# Reading an Interface One Mutation at a Time: A Minibinder on a Ubiquitin-like Domain

The surface at issue was one face of a small ubiquitin-like domain from Thermoplasmata. A helix supplied its middle, with exposed aromatic residues, a glutamine and charged residues at either end. Beside the helix ran strand residues and an acidic loop. A 90-residue minibinder covered this face, mainly with two of its helices.

Target sequence: MRIRIVNTLDGGEITAEMEPGDSAGDVIVFAAQYWKKDRSAFIMRVGNRLIPESATLSEAGVADGDSVELVPDPQGG

Starting binder sequence: MEELASTVIAEGMLLVDIYRNRAKKTFRVEISLIEDEVKEMEFEVESSDQYVEKFREAAEGSGLLKNNGLNEPSVMYAVFRALRRLEAEQ

Computed backbone of the complex, before any changes:
């Protein structure tokens, strides 16, 4: 399924083909590398919900053509 | 080197072969066009944690993705996912 990944920290975005069974955690690890951030820089948000890293994209309600947002971790570091 | 995975991605356009180098404790990734089987991109990584930088270096030297109109983030993520799964099996 084709998903838009939005980096709310830097304002960038990418579109990538992903699988419904992929975990939010794996997507975050990938995105952190893509934008040269530490993996703790991001939490995944879908709509108004923060998504646990162990949840799959399908469990988070993400479908083809949807967007997911990567937001700053309030704990930051 | 031990072959761990051979998979087809990008709607049948690319073949991805992943090998384990047990001596160096690395993964070797080779990406080729399925039609001609010429290896166009290759790189090694210790883990999926340093993967994207290595992919970008190989892609800049190759032209494989640009010359074939492929979406780089999609190809990059597909290979990343394969690496993550193989790591979980180690």
């Amino acid at each position: 399924m084709r998903i838009r990944i939005v980096n709310t920290l830097d304002g960038g975005e990418i579109t990538a083909e992903m699988e419904p069974g992929d975990s939010a955690g794996d997507v975050i690890v990938f995105a952190a590398q893509y934008w040269k951030k530490d993996r703790s820089a991001f939490i995944m948000r879908v709509g108004n919900r923060l998504i646990p890293e162990s949840a799959t994209l399908s469990e988070a309600g993400v479908a083809d053509g949807d967007s997911v947002e990567l937001v700053p971790d309030p704990q930051g570091g | 080197m031990e072959e761990l995975a051979s998979t087809v991605i990008a709607e049948g356009m690319l073949l991805v072969d992943i090998y384990r180098n047990r001596a160096k404790k690395t993964f070797r990734v080779e990406i080729s066009l399925i039609e001609d089987e010429v290896k166009e991109m290759e790189f090694e990584v210790e883990s999926s944690d340093q993967y994207v930088e290595k992919f970008r270096e190989a892609a800049e030297g190759s032209g494989l993705l640009k010359n074939n109109g492929l979406n780089e983030p999609s190809v990059m993520y597909a290979v990343f996912r394969a690496l993550r799964r193989l790591e979980a099996e180690q």

On the target's helix, Phe30, Gln33 and Tyr34 lay centrally, with Asp26 toward one end and Arg39 toward the other. Ile14 to Met18 formed the strand side, and Asp22 sat in the nearby loop. The binder's helix 1 (Ser48 to Arg56) faced Gln33 and Tyr34, while its helix 3 (Pro73 to Arg84) ran past the strand, Phe30 and Asp26.

Every structure described here, and every rise, fall or tie in binding, was calculated rather than measured. Each mutant was compared with the working design, meaning the best one so far.

## 1. Ser48 to Gln

All told, the Ser48 to Gln variant was predicted to bind the target more weakly, so the working design stayed as it was. Ser48, on helix 1 of the binder, had made a backbone hydrogen bond to the target's Gln33. Gln48 kept only a slight contact there. The backbone hydrogen bonds from Tyr51 and Val52 to Gln33 disappeared too, as did Val52's contact with Phe30. The longer side chain may have been too large for this close approach.

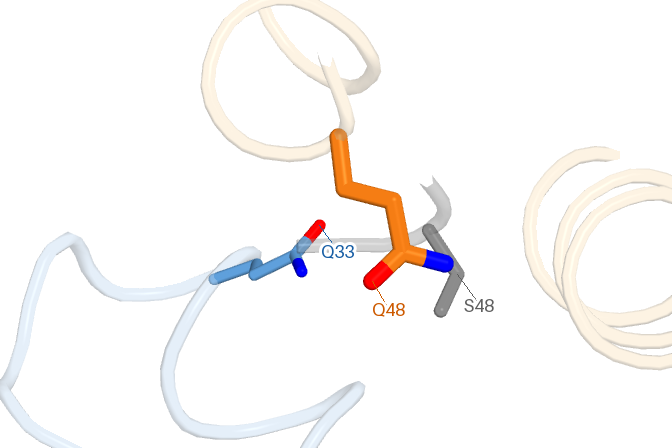
Ser48 to Gln beside the target's Gln33, with the old side chain in gray, the new one in orange and the target in blue. Only one of the repeated predictions is pictured each time, with dashes for its possible hydrogen bonds; the text goes by what most predictions agree on, which may be fewer bonds.

## 2. Tyr51 to Trp and Arg56 to Leu

The model suggested that Tyr51 to Trp with Arg56 to Leu left affinity for the target lower than before, and the pair was not carried forward. Trp51 gained contact with Phe30 and a hydrogen bond to Gln33, but the backbone bonds from positions 51 and 52 were gone. Arg56 had hydrogen-bonded to the backbone of Tyr34 and rested against that residue; Leu56 made no lasting contact. Leucine's side chain cannot hydrogen-bond, which may have contributed, though the pair does not show which mutation mattered more.

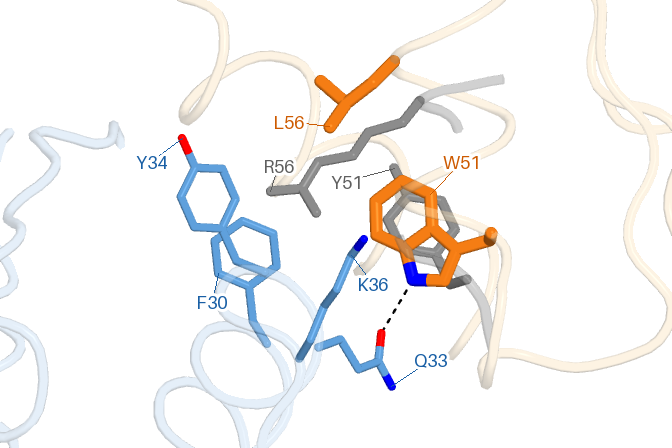
Tyr51 to Trp and Arg56 to Leu, with the target's Phe30, Gln33, Tyr34 and Lys36.

## 3. Val52 to Ala

Predicted affinity for the Val52 to Ala variant went down, and the working design was retained. Val52 had touched both Phe30 and Gln33 of the target and made a backbone hydrogen bond to Gln33. Ala52 kept the hydrogen bond and the Gln33 contact but no longer reached Phe30. Since this mutation was made alone, the drop belonged to it, and the likely reason was size: alanine offered too little nonpolar surface to the aromatic ring.

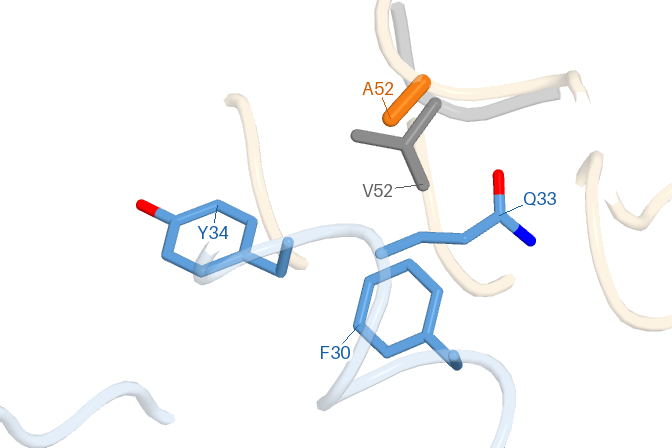
Val52 to Ala, with the target's Phe30, Gln33 and Tyr34.

## 4. Pro73 to Ile and Ser74 to Ala

All told, the Pro73 to Ile and Ser74 to Ala variant was predicted to bind the target no differently, and the working design was left unchanged. Ile73 kept Pro73's contact with Ile14 and added Tyr34, while Met76 let go of Tyr34. Ala74 lost Ser74's contact with Glu17 and its hydrogen bond to that residue's backbone, yet the binder's Tyr77 now touched Ala16 and Glu17. These gains and losses may have offset one another; the pair cannot show what either mutation did alone.

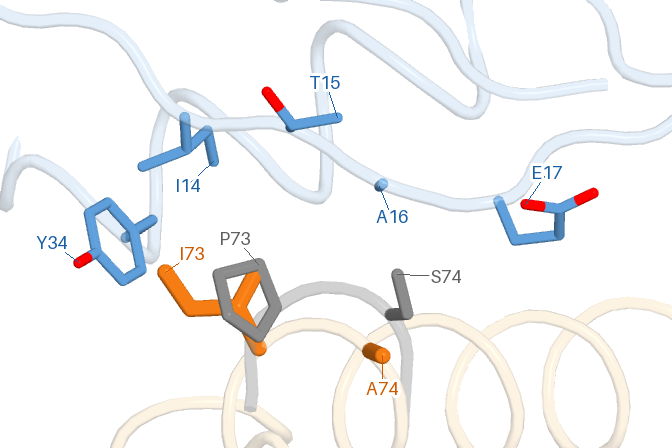
Pro73 to Ile and Ser74 to Ala, with the target's Ile14, Thr15, Ala16, Glu17 and Tyr34.

## 5. Ser74 to Arg and Met76 to Leu

The model suggested that Ser74 to Arg with Met76 to Leu left affinity for the target lower than before, so neither mutation was kept. Leu76 held the same contacts with Phe30 and Tyr34 as Met76 had. Arg74 gave up serine's hydrogen bond and met Thr15, Ala16 and Glu17 only lightly. Tyr77 shifted from Asp22 toward Ala16 and Glu17. Losing the serine contacts was not a sufficient explanation, because the previous mutant had lost them at no predicted cost. Arginine's bulk may have mattered, but the pair leaves that open.

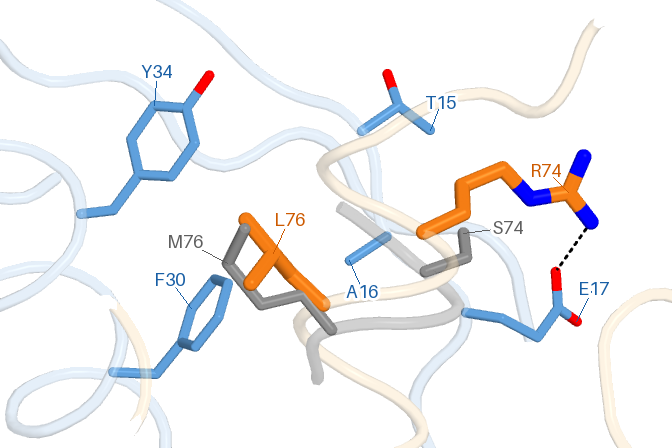
Ser74 to Arg and Met76 to Leu, with the target's Thr15, Ala16, Glu17, Phe30 and Tyr34.

## 6. Pro73 to Ile and Phe80 to Tyr

Predicted affinity for the Pro73 to Ile and Phe80 to Tyr variant went down, and the working design stood. Ile73 again touched Ile14 and Tyr34, and Met76 again lost Tyr34. At position 80, on helix 3, phenylalanine had lain against Asp26, Val29 and Phe30; tyrosine kept only Phe30. Tyrosine's added hydroxyl may have suited this largely nonpolar spot poorly, although the mutant did not test it alone.

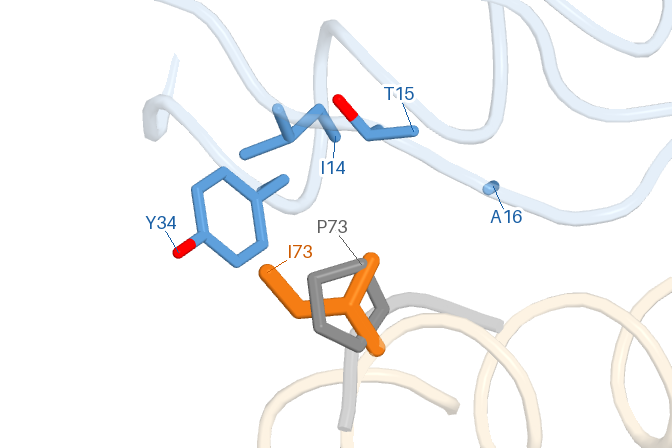
Pro73 to Ile, with the target's Ile14, Thr15, Ala16 and Tyr34.

## 7. Phe80 to Val

All told, the Phe80 to Val variant was predicted to bind the target about as well as before, and the working design remained in place. That was surprising from the contacts alone. Val80 was too short to keep a lasting hold on Asp26, Val29 or Phe30, and Tyr51's backbone hydrogen bond to Gln33 was lost as well. Nothing in the contacts accounted for the lack of a penalty. The lesson was one of caution: a residue can touch several neighbors without its loss being predicted to matter.

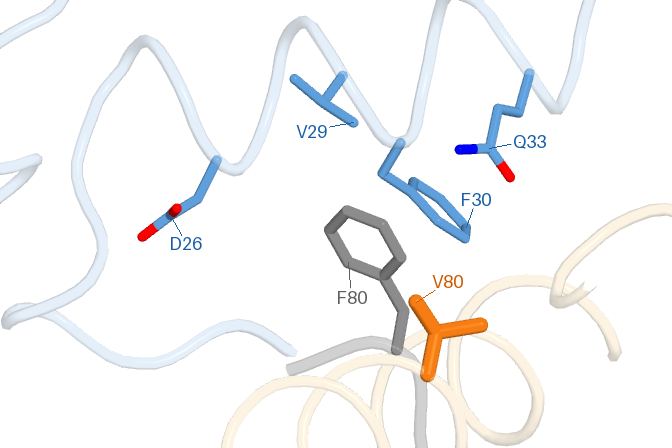
Phe80 to Val, with the target's Asp26, Val29, Phe30 and Gln33.

## 8. Val52 to Ile and Phe80 to Lys

The model suggested that Val52 to Ile with Phe80 to Lys left affinity for the target far lower than before, and the pair was set aside. Ile52 still touched Phe30 and Gln33, but the backbone hydrogen bonds to Gln33 from positions 48, 51 and 52 were all missing. Lys80 made only glancing contact with Val29, Phe30 and Gln33. A positive charge beside nonpolar Val29 and Phe30 was a plausible source of trouble, but the two mutations were not separated.

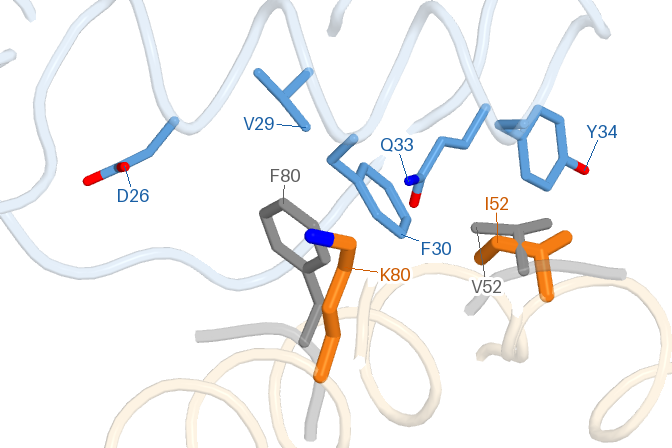
Val52 to Ile and Phe80 to Lys, with the target's Asp26, Val29, Phe30, Gln33 and Tyr34.

## 9. Val52 to His

Predicted affinity for the Val52 to His variant went down, and valine stayed in the working design. His52 kept the backbone hydrogen bond and contact with Gln33 and gained Tyr34, but lost Phe30. Arg56 also lost its contact with Tyr34 and its hydrogen bond to that residue's backbone, and Phe80 moved off Asp26. Histidine is more polar than valine, which probably made it a poorer partner for Phe30.

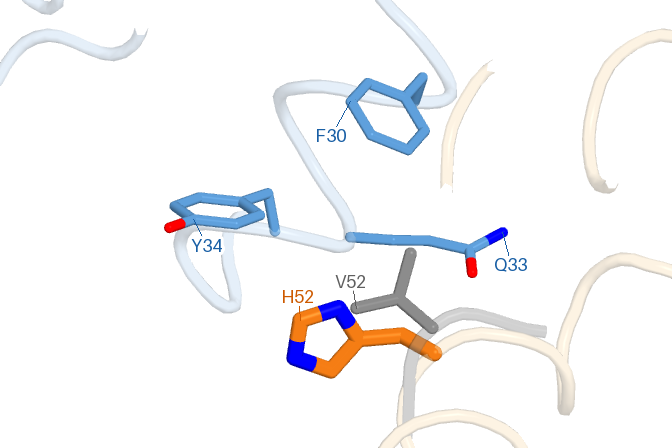
Val52 to His, with the target's Phe30, Gln33 and Tyr34.

## 10. Arg84 to Gln

All told, the Arg84 to Gln variant was predicted to bind the target no differently, so the working design was unchanged. Arg84, late in helix 3, had formed a salt bridge with the target's Asp26 while lying close to the like-charged Arg39. Neutral Gln84 could not form that bridge and met Val29 only weakly. The binder's Arg81 formed a salt bridge with Asp26 instead, though it lost contact with Glu19, and Phe80 lost Asp26. The replacement bridge may explain why no cost was predicted.

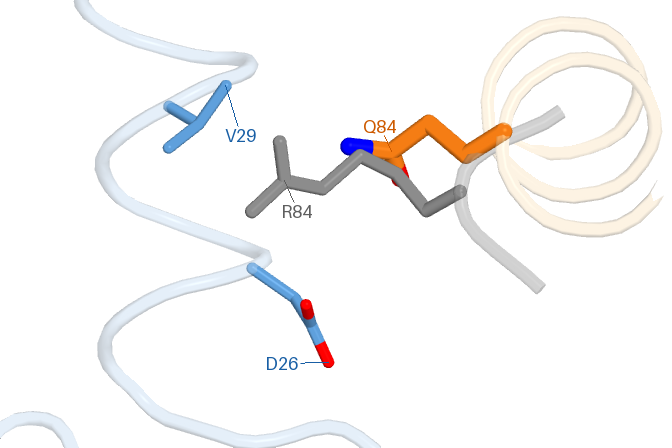
Arg84 to Gln, with the target's Asp26 and Val29.

## 11. Tyr51 to Ile and Tyr77 to Phe

The model suggested that Tyr51 to Ile with Tyr77 to Phe left affinity for the target higher than before, and this mutant became the working design. Ile51 kept the hydrogen bond to Gln33, which came from the backbone. Tyr77 had touched Met18, Asp22 and Phe30 and hydrogen-bonded to Asp22. Phe77 gave up that bond but added contacts with Asp26 and Val27. Arg85 of the binder also gained a salt bridge with Glu19. Losing a polar hydroxyl may have suited the nonpolar surroundings of position 77, but the gain belonged to the pair.

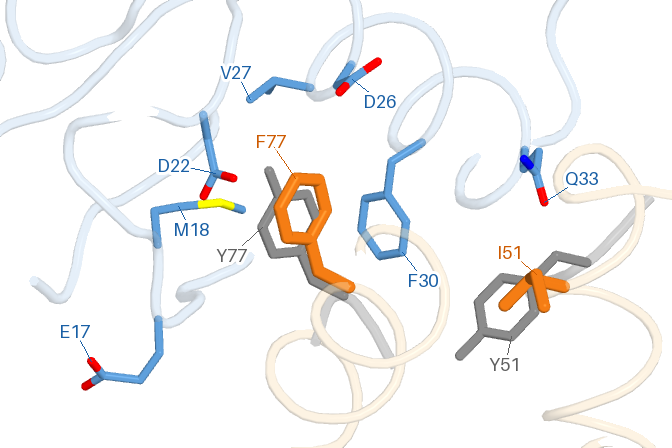
Tyr77 to Phe and Tyr51 to Ile, with the target's Glu17, Met18, Asp22, Asp26, Val27, Phe30 and Gln33.

## 12. Phe77 to Trp and Phe80 to Arg

Predicted affinity for the Phe77 to Trp and Phe80 to Arg variant went down sharply, and the working design kept both phenylalanines. The model could not place this mutant on the target reliably, so no new contacts could be read. Before the change, Phe77 had spanned Met18, Asp22, Asp26, Val27 and Phe30, with Phe80 beside it on Asp26, Val29 and Phe30. Tryptophan's extra bulk and arginine's charge were both possible causes, and the pair did not distinguish them.

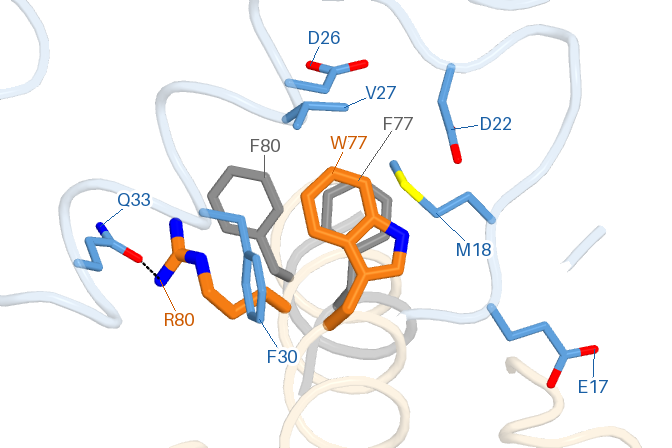
Phe77 to Trp and Phe80 to Arg, with the target's Glu17, Met18, Asp22, Asp26, Val27, Phe30 and Gln33.

## 13. Ser74 to Phe

All told, the Ser74 to Phe variant was predicted to bind the target more weakly, and serine was retained. Yet Phe74 touched more of the target than serine had: Arg2, Thr15, Ala16 and Glu17. Glu11 of the binder even gained a salt bridge with Arg2. Against that, serine's hydrogen bond was gone, Phe77 lost Asp22 and Val27 while gaining Ala16, and Phe80 lost Asp26. The large ring may have disturbed its neighbors, so extra local contact did not mean better predicted binding.

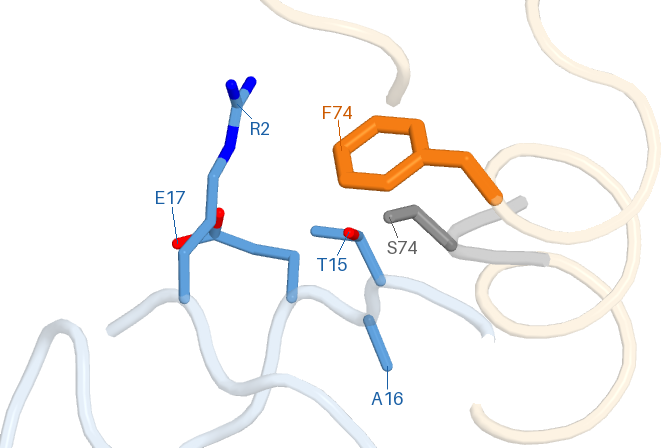
Ser74 to Phe, with the target's Arg2, Thr15, Ala16 and Glu17.

## 14. Ser6 to Ala

The model suggested that Ser6 to Ala left affinity for the target higher than before, and the mutant became the new working design. Position 6 lay on the binder's first strand, where neither serine nor alanine made lasting contact with the target. Elsewhere, salt bridges appeared from Glu11 to Arg2 and from Asp49 to Arg39, while Ile51 lost its backbone hydrogen bond to Gln33. The new bridges paired opposite charges and may have helped, but how a distant mutation brought them about was not evident.

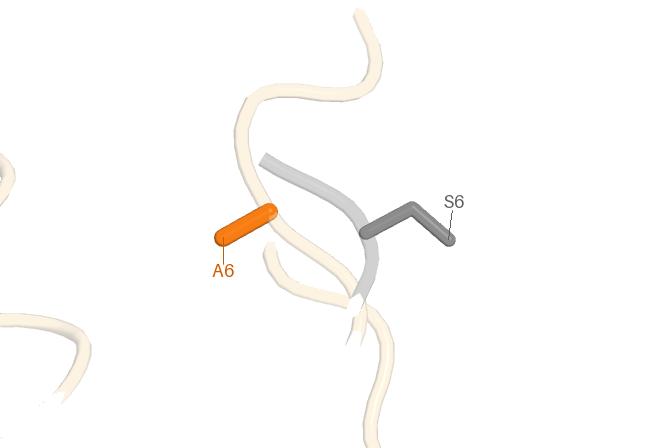
Ser6 to Ala, at a site with no target residue close enough to be drawn.

## 15. Ser74 to Gly and Phe77 to Pro

Predicted affinity for the Ser74 to Gly and Phe77 to Pro variant went down by a large margin, and the working design was kept. Once again the model gave no dependable placement on the target, leaving no contacts to compare. Gly74 had no side chain with which to replace serine's hydrogen bond to the backbone of Glu17, and Pro77 lacked the aromatic ring that had lain among Met18, Val27 and Phe30. Either loss might have contributed; their separate effects were unknown.

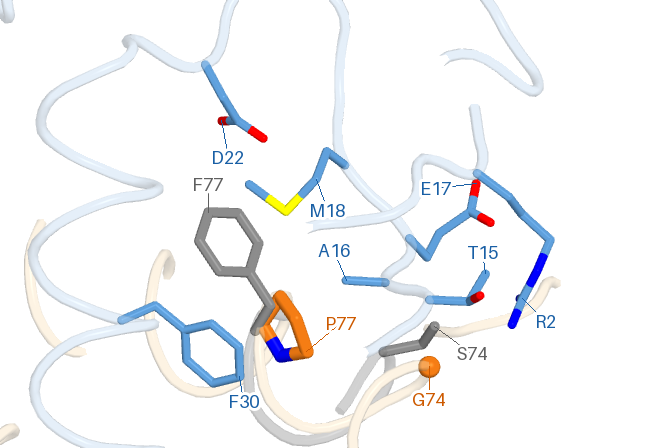
Phe77 to Pro and Ser74 to Gly, with the target's Arg2, Thr15, Ala16, Glu17, Met18, Asp22 and Phe30.

## 16. Ser48 to Ala and Ser74 to Ala

All told, the Ser48 to Ala and Ser74 to Ala variant was predicted to bind the target far more weakly, and both serines stayed. Ala48 preserved the backbone hydrogen bond to Gln33. Ala74 lost serine's bond to the backbone of Glu17 and only brushed Arg2, Thr15 and Ala16. The Asp49 to Arg39 salt bridge also vanished, and Phe77 lost Val27. These changes pointed in the expected direction but did not clearly explain so large a fall, especially as Ser74 to Ala had been part of a neutral pair earlier.

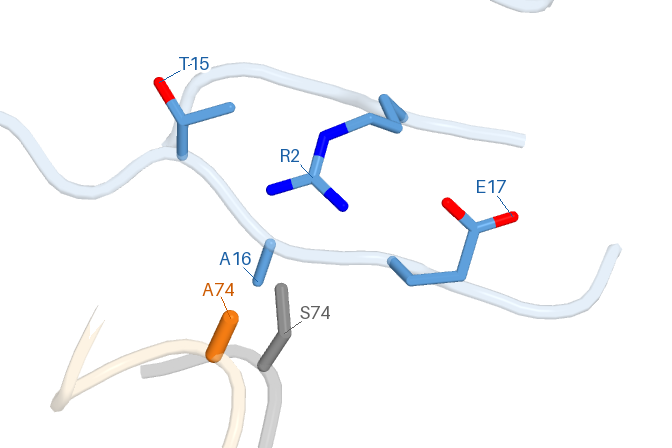
Ser74 to Ala, with the target's Arg2, Thr15, Ala16 and Glu17.

## The final design

The best design overall was the Ser6 to Ala mutant, which also carried Tyr51 to Ile and Tyr77 to Phe. Its predicted binding was far stronger than that of the starting design.

Final binder sequence: MEELAATVIAEGMLLVDIYRNRAKKTFRVEISLIEDEVKEMEFEVESSDQIVEKFREAAEGSGLLKNNGLNEPSVMFAVFRALRRLEAEQ

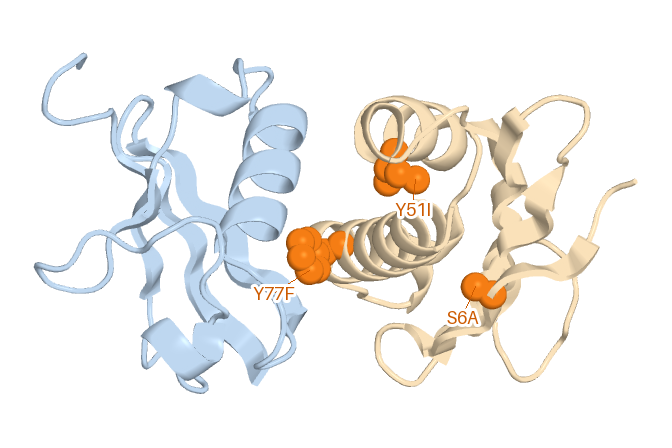
The whole final complex, with the target in pale blue, the binder in pale orange and the side chains that differ from the start as orange spheres.

## What this target wants from a binder

The predictions favored a nonpolar center facing the target's Phe30. At position 52, valine was the best-supported choice: alanine and histidine each lowered predicted affinity when tested alone, and both lost Phe30. At position 77, phenylalanine was favored, although its gain came together with Tyr51 to Ile. Tryptophan and proline there appeared only in pairs that fared very badly. Position 80 tolerated valine, but the pairs that put lysine or arginine there fell far, so a charge is best avoided.

Near Gln33, the predictions favored a small residue at position 48, where glutamine alone was harmful. Serine is the safer choice, since alanine was tried only within a poor pair. Facing Glu17, serine at position 74 was also favored. Phenylalanine was worse on its own despite touching more of the target, while the evidence on alanine was mixed.

Around the rim, the final model matched charges: acidic Glu11 and Asp49 with the target's Arg2 and Arg39, and basic Arg81, Arg84 and Arg85 with Glu19, Asp22 and Asp26. Not every bridge was indispensable, as Arg84 to Gln showed. Finally, Ser6 to Ala is a reminder that positions away from the interface deserve testing, even when the contacts cannot fully explain the result.